The target is 1-acylglycerol-3-phosphate O-acyltransferase ABHD5 from a winged insect (Pterygota), and the chain shown may be one domain of it. ABHD5 is best known as a lipid-droplet protein that helps switch on fat breakdown. All structures and binding effects described here were computed, not measured.

Target sequence: MAAEATTGTTTFDKSASSSSDSSLCAKDKSWSSWWTGTSFDMLRTLEKRILSYLKTPYRGSFVDVGHCVGEADKVWTLSLNTESPNVPLVLVHGLGAGVALWVMNLDALAKDRPVYAIDVLGFGRSSRPRFSSDPMVVEKQLVKSIEEWRREMNLKEIILLGHSMGGFIAASYALSYPDRLRHLILADPWGMPEKPKDFESNVRIRFWLKPIFAVSKMLNPLWPIRLAGPYGPSLVSRFRQDIVMKFSSVITDGMDISNYIHQCNSQNPTGEGAFHAMMQDFAWAKNPIINRIGEMKSTVPVTILYGSKSWLLHTSPPDTVKQLGENSFVSVKIIEGSGHHIYADDADAFNQMVNEACRAADRVQNEGKLTD

The site combined a greasy, proline-containing helical region (Trp311, Leu313, Pro317, Pro318, Val321), an exposed strand (Val330 to Ile335) and scattered charges, including Arg204, Asp319, Lys322 and Lys333. The starting binder was a 76-residue miniprotein.

Starting binder: MFFFDKYFYHFHSNEEIAEYFQKELEKSFGPDNFNSEIKKTTSEDPKYTFTTYEITFKNKKGEEIVITIDFIKKKN

This is the structural model for those sequences.
């Protein structure tokens, strides 16, 4: 297992206790990182600052997943409560996020079980290899990275939770490795339904926004953050109040979240490129999960969470639920008042709903395998 | 991108969401669907109000599919 093999049981936290030569950050900058003002050292520092609000001890480590995409890919991993014998929960973030955005969730989720939060390849502190431009190959690369991560962590079975893009990856993982999942939790998942043939007649989009929506689907979704250069954190703070403000109950300096998001999304954007390869018109996957559910041979219990105000709720989630329910146990849970970032909008409700699903998975284990 | 919630129309009540599920699922089941019914139950604990909508669909062969939608709202 790479966690103990790369640096034993110690983590990259030891590197943070080094001589603290800040000039190394400046010397490591590339031309593009000079303009954006980003570096791995800044990202590490901001992550540690945000995670310092946790009450639960955590360890960070790079897990070697080998040749999933590049030649020596590493997945940045937070590990909490690893001594618990309960089935571990694995958290997979969405586009533009990173492990630190789970700061309002990790304490509650790790109370009674091991919890791992990973940065998806191409995002956060994980390796940023060049992905394929083929949407099906990219998807398989991302799924393989999670399976190799699981193998390196020596985890026989997991509860896998994915938010948004992470939900798409987690659902695709369940199609390939159903025997490894005790439960699948889809948190406001992206990429489940097929794009409607007559999308422009979609009455759920405010009509005066339709021209803006049409133009936005031609653009790499996060390029404005990089174009803004040193003003990126201010751009995030100004236009992402919907997520930045949600952390104010925990994070005293709101710019910490803005700076963290900027750092996650202003470095080499290979993961964003992977998402762009898989998407069509931003809101839909080129290869939607609903078209592939019939290929699943094993039943994996599924919990799907939505925010009642989420834009993904009205993009045809009932068809996804129908097909999952025909082949597996499915629980639909809706957090009232929450938007797309349900883990932050009402973190307490999100944490309770996730823990409920995890306890259901524990009961199955204690009563014998379901055959299941 | 992440601000799409702000610019999309969104549902105004739990009942509207449950009705959306019922109507879209009726369309998806097509001519095999004879009936759908909704049962609503509400419960509370000290921290939360829970509302459950149980939607039952029967096909022409009498087979049932049950979809349960649980709403959770934090009290005060």
């Amino acid at each position: 297992m790479a966690a103990e093999a790369t640096t034993g049981t110690t983590t990259f936290d030891k590197s943070a206790s080094s001589s603290s030569d800040s000039s190394l950050c400046a010397k490591d900058k590339s031309w593009s990182s000079w303009w954006t003002g980003t570096s791995f050292d800044m990202l590490r520092t901001l992550e540690k600052r945000i995670l310092s609000y946790l009450k639960t001890p955590y360890r960070g480590s790079f897990v070697d997943v080998g040749h999933c995409v590049g030649e020596a890919d590493k997945v940045w991993t937070l590990s909490l409560n690893t001594e618990s014998p309960n089935v571990p929960l694995v958290l997979v973030h969405g586009l533009g996020a990173g492990v630190a955005l789970w700061v309002m969730n990790l304490d509650a989720l790790a109370k009674d079980r091991p919890v791992y939060a990973i940065d998806v390849l191409g995002f956060g502190r994980s390796s940023r290899p060049r992905f394929s431009s083929d949407p099906m190959v990219v998807e398989k690369q991302l799924v393989k990275s999670i399976e190799e991560w699981r193998r390196e962590m020596n985890l026989k079975e997991i509860i896998l939770l994915g938010h948004s893009m992470g939900g798409f990856i987690a659902a695709s993982y369940a199609l390939s490795y159903p025997d490894r999942l005790r439960h699948l939790i889809l948190a406001d998942p992206w990429g489940m339904p097929e794009k409607p043939k007559d999308f422009e007649s979609n009455v759920r989009i405010r009509f005066w926004l339709k021209p803006i929506f049409a133009v936005s689907k031609m653009l790499n979704p996060l390029w404005p953050i990089r174009l803004a250069g040193p003003y990126g954190p201010s751009l995030v703070s100004r236009f992402r109040q919907d997520i930045v403000m949600k952390f104010s109950s925990v994070i005293t300096d709101g710019m910490d979240i803005s700076n963290y998001i900027h750092q996650c999304n202003s470095q080499n954007p290979t993961g964003e490129g992977a998402f762009h390869a898989m998407m069509q018109d931003f809101a839909w996957a080129k290869n939607p999960i609903i078209n592939r559910i019939g290929e699943m041979k094993s039943t994996v219990p599924v919990t799907i969470l939505y925010g009642s105000k989420s834009w993904l709720l009205h993009t045809s989630p009932p068809d996804t639920v129908k097909q999952l329910g025909e082949n597996s146990f499915v629980s639909v849970k809706i957090i009232e008042g929450s938007g797309h970032h349900i883990y932050a909008d009402d973190a307490d409700a999100f944490n309770q709903m996730v823990n409920e699903a995890c306890r259901a998975a524990d009961r199955v284990q204690n009563e014998g395998k379901l055959t299941d | 991108m992440f601000f799409f919630d702000k610019y999309f129309y969104h549902f105004h009540s739990n009942e509207e969401i449950a009705e959306y599920f019922q109507k879209e699922l009726e369309k998806s089941f097509g001519p095999d669907n004879f009936n759908s019914e909704i049962k609503k139950t509400t419960s509370e604990d000290p921290k939360y109000t829970f509302t459950t909508y149980e939607i039952t669909f029967k096909n022409k062969k009498g087979e049932e599919i049950v979809i349960t939608i649980d709403f959770i709202k934090k009290k005060n």

Its N-terminal loop carried several aromatic residues, its helix 1 lay against Pro317, Pro318 and Lys322, and its strand 3 paired backbone to backbone with the target strand at Val332 and Ile334.

## Mutant 1

This mutant combined Ile17→Thr and Ser28→Ala in helix 1 with Asp45→Asn in strand 1. In the parent, the starting binder, Ile17 touched target Ser308, Ser28 hydrogen-bonded to Asp319 and lay against Lys322, and Asp45 sat at the margin near Gln352.

Together the mutations were predicted to be neutral, and the parent was kept. Thr17 had only a marginal contact with Ile334, Ala28 kept Lys322 but lost the hydrogen bond, and Asn45 stayed marginal. That bond may have added little at this polar edge, unless another mutation offset its loss.

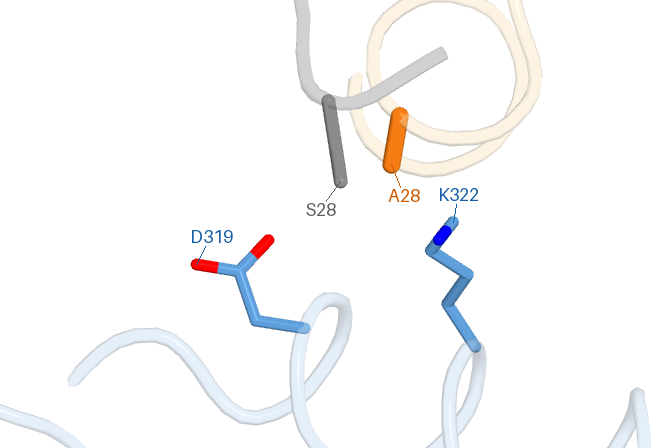
Close-up of Ser28→Ala near target Asp319 and Lys322, with the old side chain gray, the new one orange and target residues blue. Only one of the repeated predictions is pictured each time, with dashes for its possible hydrogen bonds; the text counts only contacts that most of the models share.

## Mutant 2

Here Ile17→Leu and Phe29→Trp changed helix 1, and Phe71→Arg changed strand 3. Parent Ile17 touched Ser308, Phe29 covered Lys322, and Phe71 lay against Ile334 and Glu336.

Predicted affinity decreased sharply, so the parent stayed. Leu17 moved its contact to Leu313, Trp29 still covered Lys322, and Arg71 formed a salt bridge with Glu336 but lost Ile334. Binder Phe8 also lost His314. Swapping a greasy side chain for a charged one beside Ile334 is a plausible cause, though the three mutations were not separated.

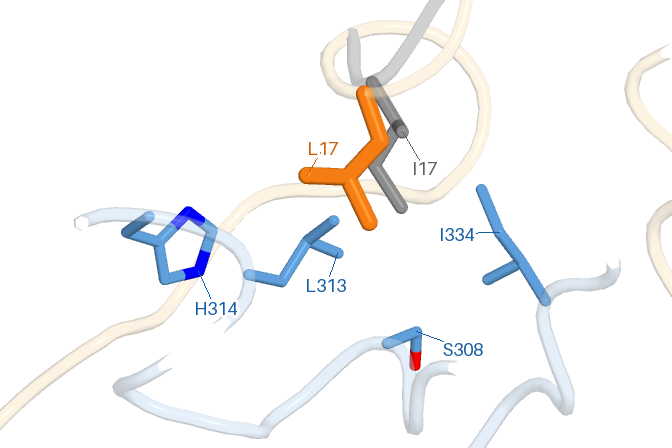
Close-up of Ile17→Leu with target Ser308, Leu313, His314 and Ile334.

## Mutant 3

Three helix 1 mutations came together: Tyr20→Trp, Glu24→Asn and Leu25→Ile. In the parent, Tyr20 lay on Pro317 and Pro318, Glu24 touched Pro318, and Leu25 touched Pro318 and Lys322.

The modelled interface improved, and all three mutations were carried into a new parent. Trp20 kept both prolines and added Leu313, while Asn24 and Ile25 kept their predecessors' contacts. The larger aromatic surface of Trp20 probably suited this greasy patch, but the gain belongs to the trio.

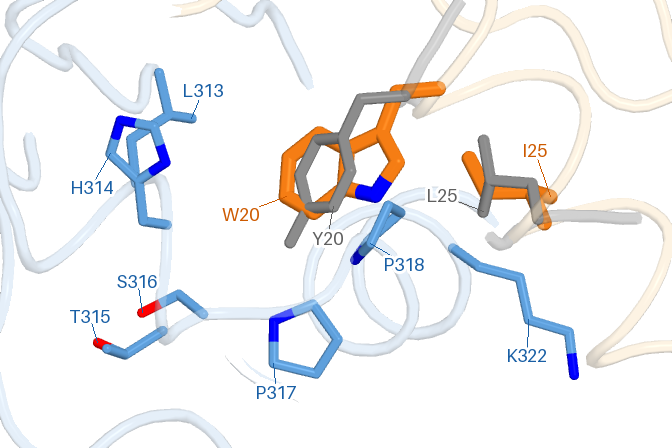
Close-up of Tyr20→Trp and Leu25→Ile by target Leu313, His314, Thr315, Ser316, Pro317, Pro318 and Lys322.

## Mutant 4

The mutations were Phe3→Asp in the N-terminal loop, Phe21→Ile in helix 1 and Ile69→Phe in strand 3. In the new parent, Phe3 touched Phe239 and Arg240, Phe21 filled a space between Leu313, Pro318 and Val321, and Ile69 met Val332 and Ile334.

This set was predicted to be deleterious, and the parent was unchanged. Asp3 came close to the like-charged Asp242, Ile21 kept only a marginal contact with Pro318, and Phe69 traded Ile334 for Val321. Smaller Ile21 probably left the greasy patch less well covered, but the other two mutations may also have contributed.

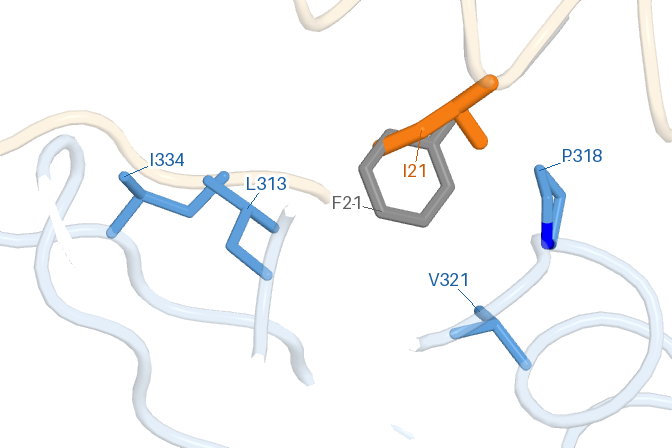
Close-up of Phe21→Ile with target Leu313, Pro318, Val321 and Ile334.

## Mutant 5

Phe8→Leu and Phe11→Pro altered the N-terminal loop, and Phe50→His altered strand 2. Parent Phe8 contacted Ile205, Trp311 and His314, Phe11 contacted Arg204, Leu313 and His314, and Phe50 contacted Gln352.

Predicted affinity was essentially unchanged, so the parent stood. Leu8 kept only slight contact with Trp311 and His314, Pro11 had no lasting contact, and His50 hydrogen-bonded to Gln352. The contacts do not explain why so much lost aromatic packing carried no predicted cost.

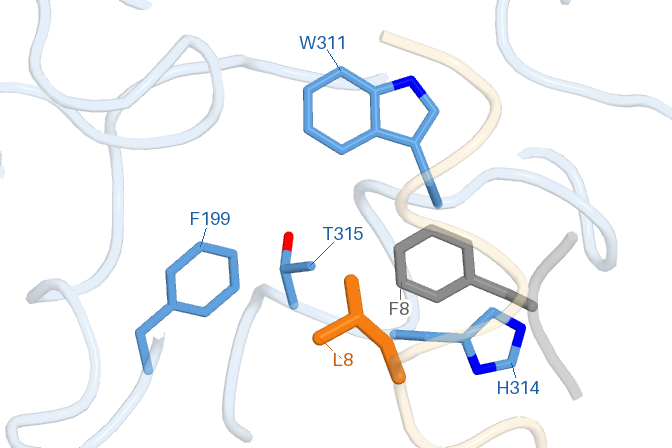
Close-up of Phe8→Leu near target Phe199, Trp311, His314 and Thr315, with the old binder laid onto the new pose.

## Mutant 6

This mutant carried Tyr7→Trp in the loop, Phe29→Glu in helix 1 and Phe71→Ser in strand 3. Parent Tyr7 touched Trp208 and Leu209, Phe29 covered Lys322, and Phe71 lay against Ile334 and Glu336.

The modelled interface deteriorated, and the parent was retained. Trp7 reached Leu209, Ile212, Phe213 and Ser216, and Glu29 gained a salt bridge with Lys322 while sitting near like-charged Glu326. Ser71 had only marginal contacts with Ile334 and Met353. A small polar residue at 71 probably replaced Phe poorly, although the blame remains shared.

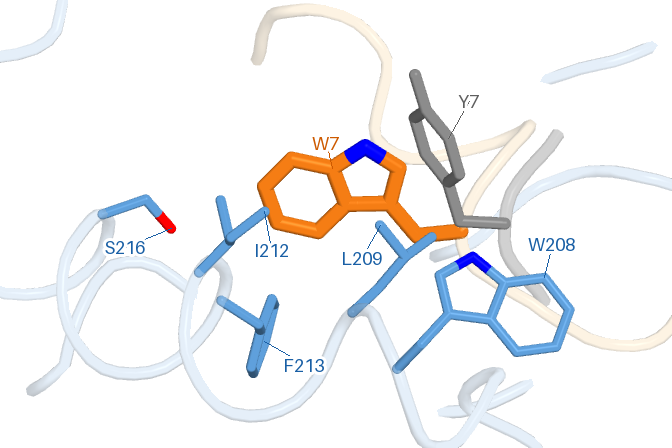
Close-up of Tyr7→Trp among target Trp208, Leu209, Ile212, Phe213 and Ser216.

## Mutant 7

Phe11→Val in the loop joined Ile67→Met and Asp70→Glu in strand 3. Parent Phe11 touched Arg204, Leu313 and His314, and Ile67 touched Val321. Asp70 paired through its backbone with Val332 and Ile334 and formed a salt bridge with Lys333.

Predicted affinity decreased, leaving the parent in place. Val11 kept only a slight contact with His314, and Met67 held Val321. Glu70 preserved the strand pairing and salt bridge but lay near like-charged Glu356, a possible source of repulsion. Binder Asp5 also lost its hydrogen bond to the backbone of His340, so the cause is uncertain.

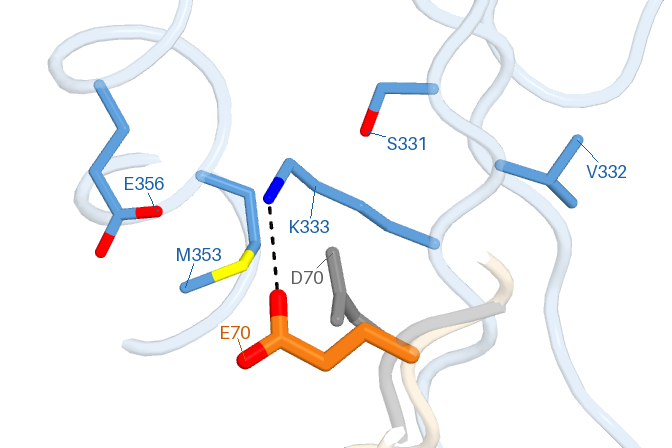
Close-up of Asp70→Glu with target Ser331, Val332, Lys333, Met353 and Glu356.

## Mutant 8

The mutations were Asp5→Thr in the loop, Tyr48→Gln in strand 2 and Lys74→Glu in strand 3. Parent Asp5 hydrogen-bonded to the backbones of Trp311 and His340, Tyr48 hydrogen-bonded to Asp346 and the backbone of Ala349, and Lys74 sat at the edge near Asp346.

The combination was predicted to be strongly deleterious, and the parent did not change. Thr5 had no steady contact, Gln48 hydrogen-bonded to Gln352 instead, and Glu74 sat against like-charged Asp346. Losing the parent's polar contacts while adding that repulsion probably hurt, in proportions that cannot be assigned.

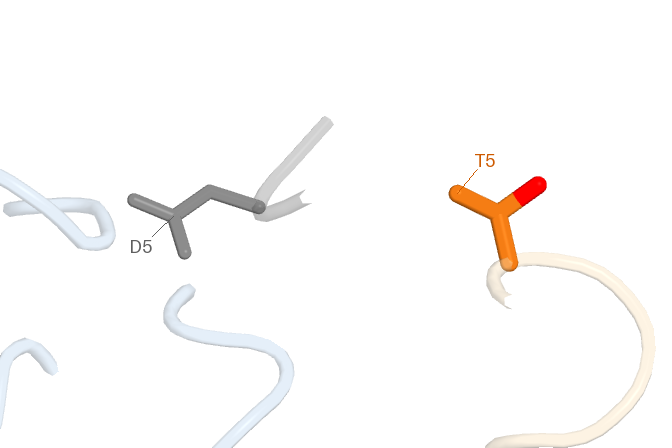
Close-up of Asp5→Thr, with the old binder laid onto the new pose and no target residue near enough to be drawn.

## Mutant 9

Ile72→Glu, in strand 3, was tested alone. Parent Ile72 paired through its backbone with Ile334 and Glu336, while its side chain met Ile335, Ala349 and Met353.

The mutation was predicted to be deleterious, and Ile72 stayed. Glu72 kept the backbone pairing but retained only Met353 among the side-chain contacts. A charged side chain was probably a poor match for this greasy pocket.

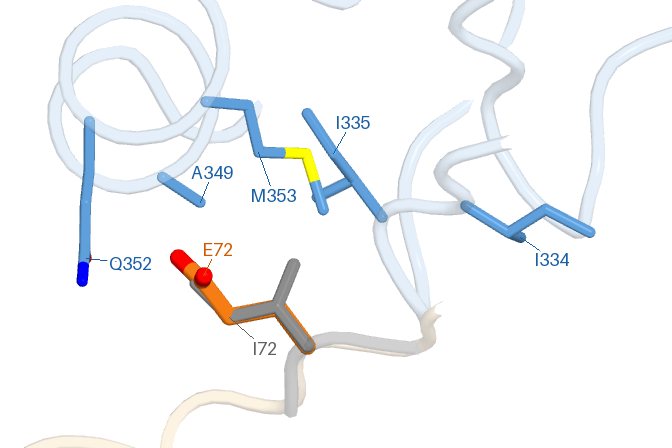
Close-up of Ile72→Glu with target Ile334, Ile335, Ala349, Gln352 and Met353.

## Mutant 10

Tyr9→Arg, in the N-terminal loop, was also a single mutation. Parent Tyr9 lay against Arg204, Ile205 and Arg206, and its backbone hydrogen-bonded to Arg204 and His314.

The mutation was predicted to be neutral, so the parent remained. The pose shifted, and Arg9 kept only the backbone bond to His314. Tyr9's side chain may therefore contribute little, though the shift clouds the comparison.

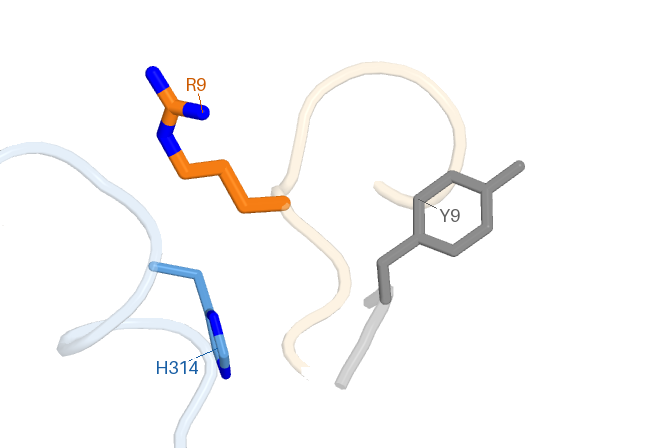
Close-up of Tyr9→Arg near target His314, with the old binder laid onto the new pose.

## Mutant 11

Tyr7→Phe and His10→Phe changed the loop, and Asn14→Ser changed helix 1. Parent Tyr7 touched Trp208 and Leu209, His10 touched Lys309, and Asn14 hydrogen-bonded to Glu336.

No meaningful change in affinity was predicted, and the parent carried on. Phe7 retained a slight contact with Trp208, Phe10 had no stable partner, and Ser14 was only marginally near Glu336. The contacts lost do not account for the neutral result.

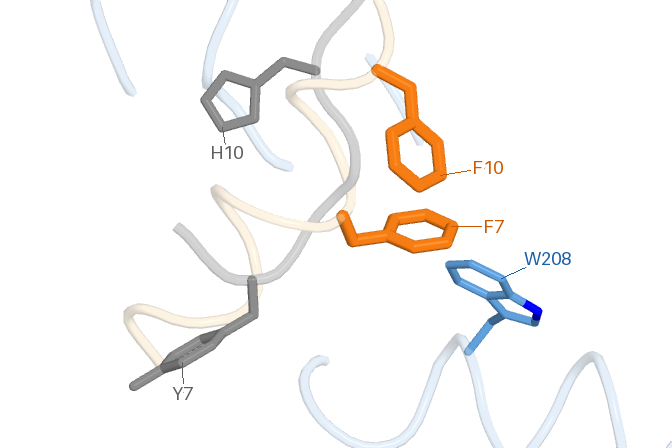
Close-up of Tyr7→Phe and His10→Phe near target Trp208, with the old binder laid onto the new pose.

## Mutant 12

Tyr7→Trp returned, now with Ile25→Ala in helix 1 and Ile72→Tyr in strand 3. Parent Tyr7 met Trp208 and Leu209, Ile25 met Pro318 and Lys322, and Ile72 met Ile335, Ala349 and Met353.

The modelled interface deteriorated severely, and the parent was kept. Trp7 held only Leu209, and Ala25 lost Pro318. Tyr72 kept the backbone pairing and Met353 and gained a hydrogen bond to Glu356, but lost Ile335 and Ala349. Reduced greasy contact at 25 and 72 is a likely, though unseparated, cause.

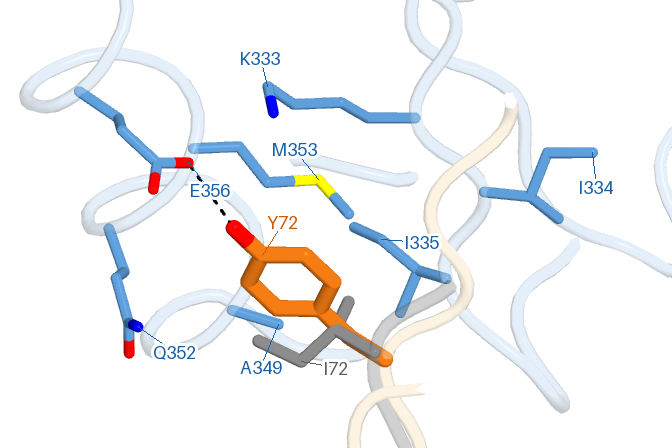
Close-up of Ile72→Tyr with target Lys333, Ile334, Ile335, Ala349, Gln352, Met353 and Glu356.

## Mutant 13

Ile65→Leu, in strand 3, was tested alone. Parent Ile65 touched Glu326.

Predicted affinity increased, and Leu65 entered the parent. It kept Glu326 and added Lys322 and Gly325. Leu is about as large and greasy as Ile but differently branched, which probably let it cover more of this surface.

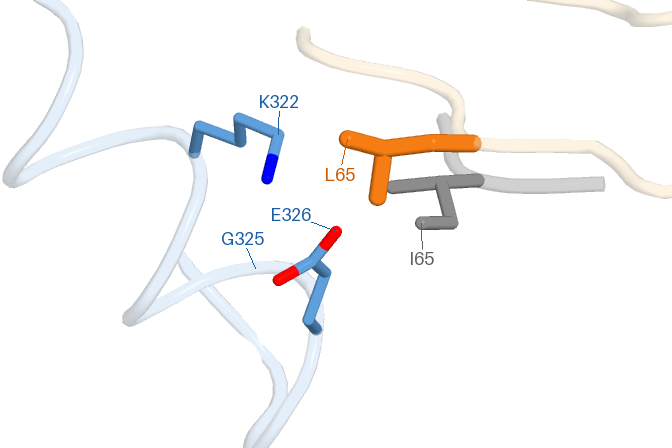
Close-up of Ile65→Leu with target Lys322, Gly325 and Glu326.

## Final design

The best design combined Tyr20→Trp, Glu24→Asn, Leu25→Ile and Ile65→Leu. Its predicted affinity was far better than that of the starting binder, and the model was confident of the interface.

Final binder: MFFFDKYFYHFHSNEEIAEWFQKNIEKSFGPDNFNSEIKKTTSEDPKYTFTTYEITFKNKKGEELVITIDFIKKKN

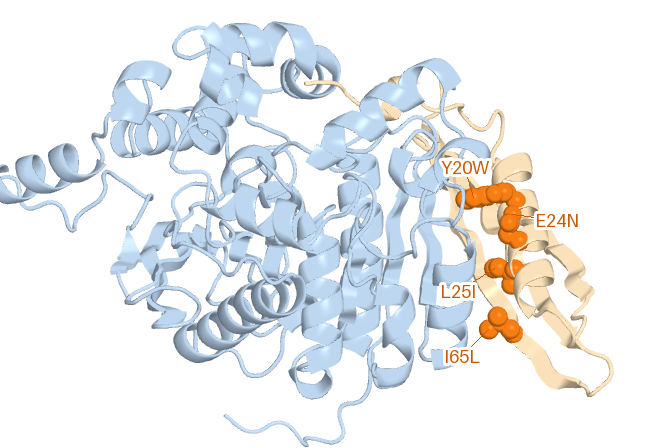
The whole final complex, with the target pale blue, the binder pale orange and the side chains that differ from the start shown as orange spheres.

## What this target wants from a binder

The predictions favor a greasy helix face against Leu313, Pro317, Pro318 and Val321: Trp at 20, Phe at 21 and Ile at 25, though these positions were only tested in combinations. Leu at 65 has firmer support, having improved the prediction alone.

On strand 3, the predictions favor backbone pairing with Val332, Ile334 and Glu336, and Ile at 72. Glu there was unfavorable by itself, and Tyr appeared in a much weaker combination. Phe at 71 and Asp at 70, facing Lys333, look worth keeping, as does Asp at 5, but the evidence for all three comes from grouped mutations.

The loop looked more forgiving. Arg at 9 was neutral alone, and changes at 8, 10 and 11 were tolerated in some combinations. The predictions advise against trading greasy strand contacts for charge, and against placing acidic side chains near Asp242, Asp346 or Glu356.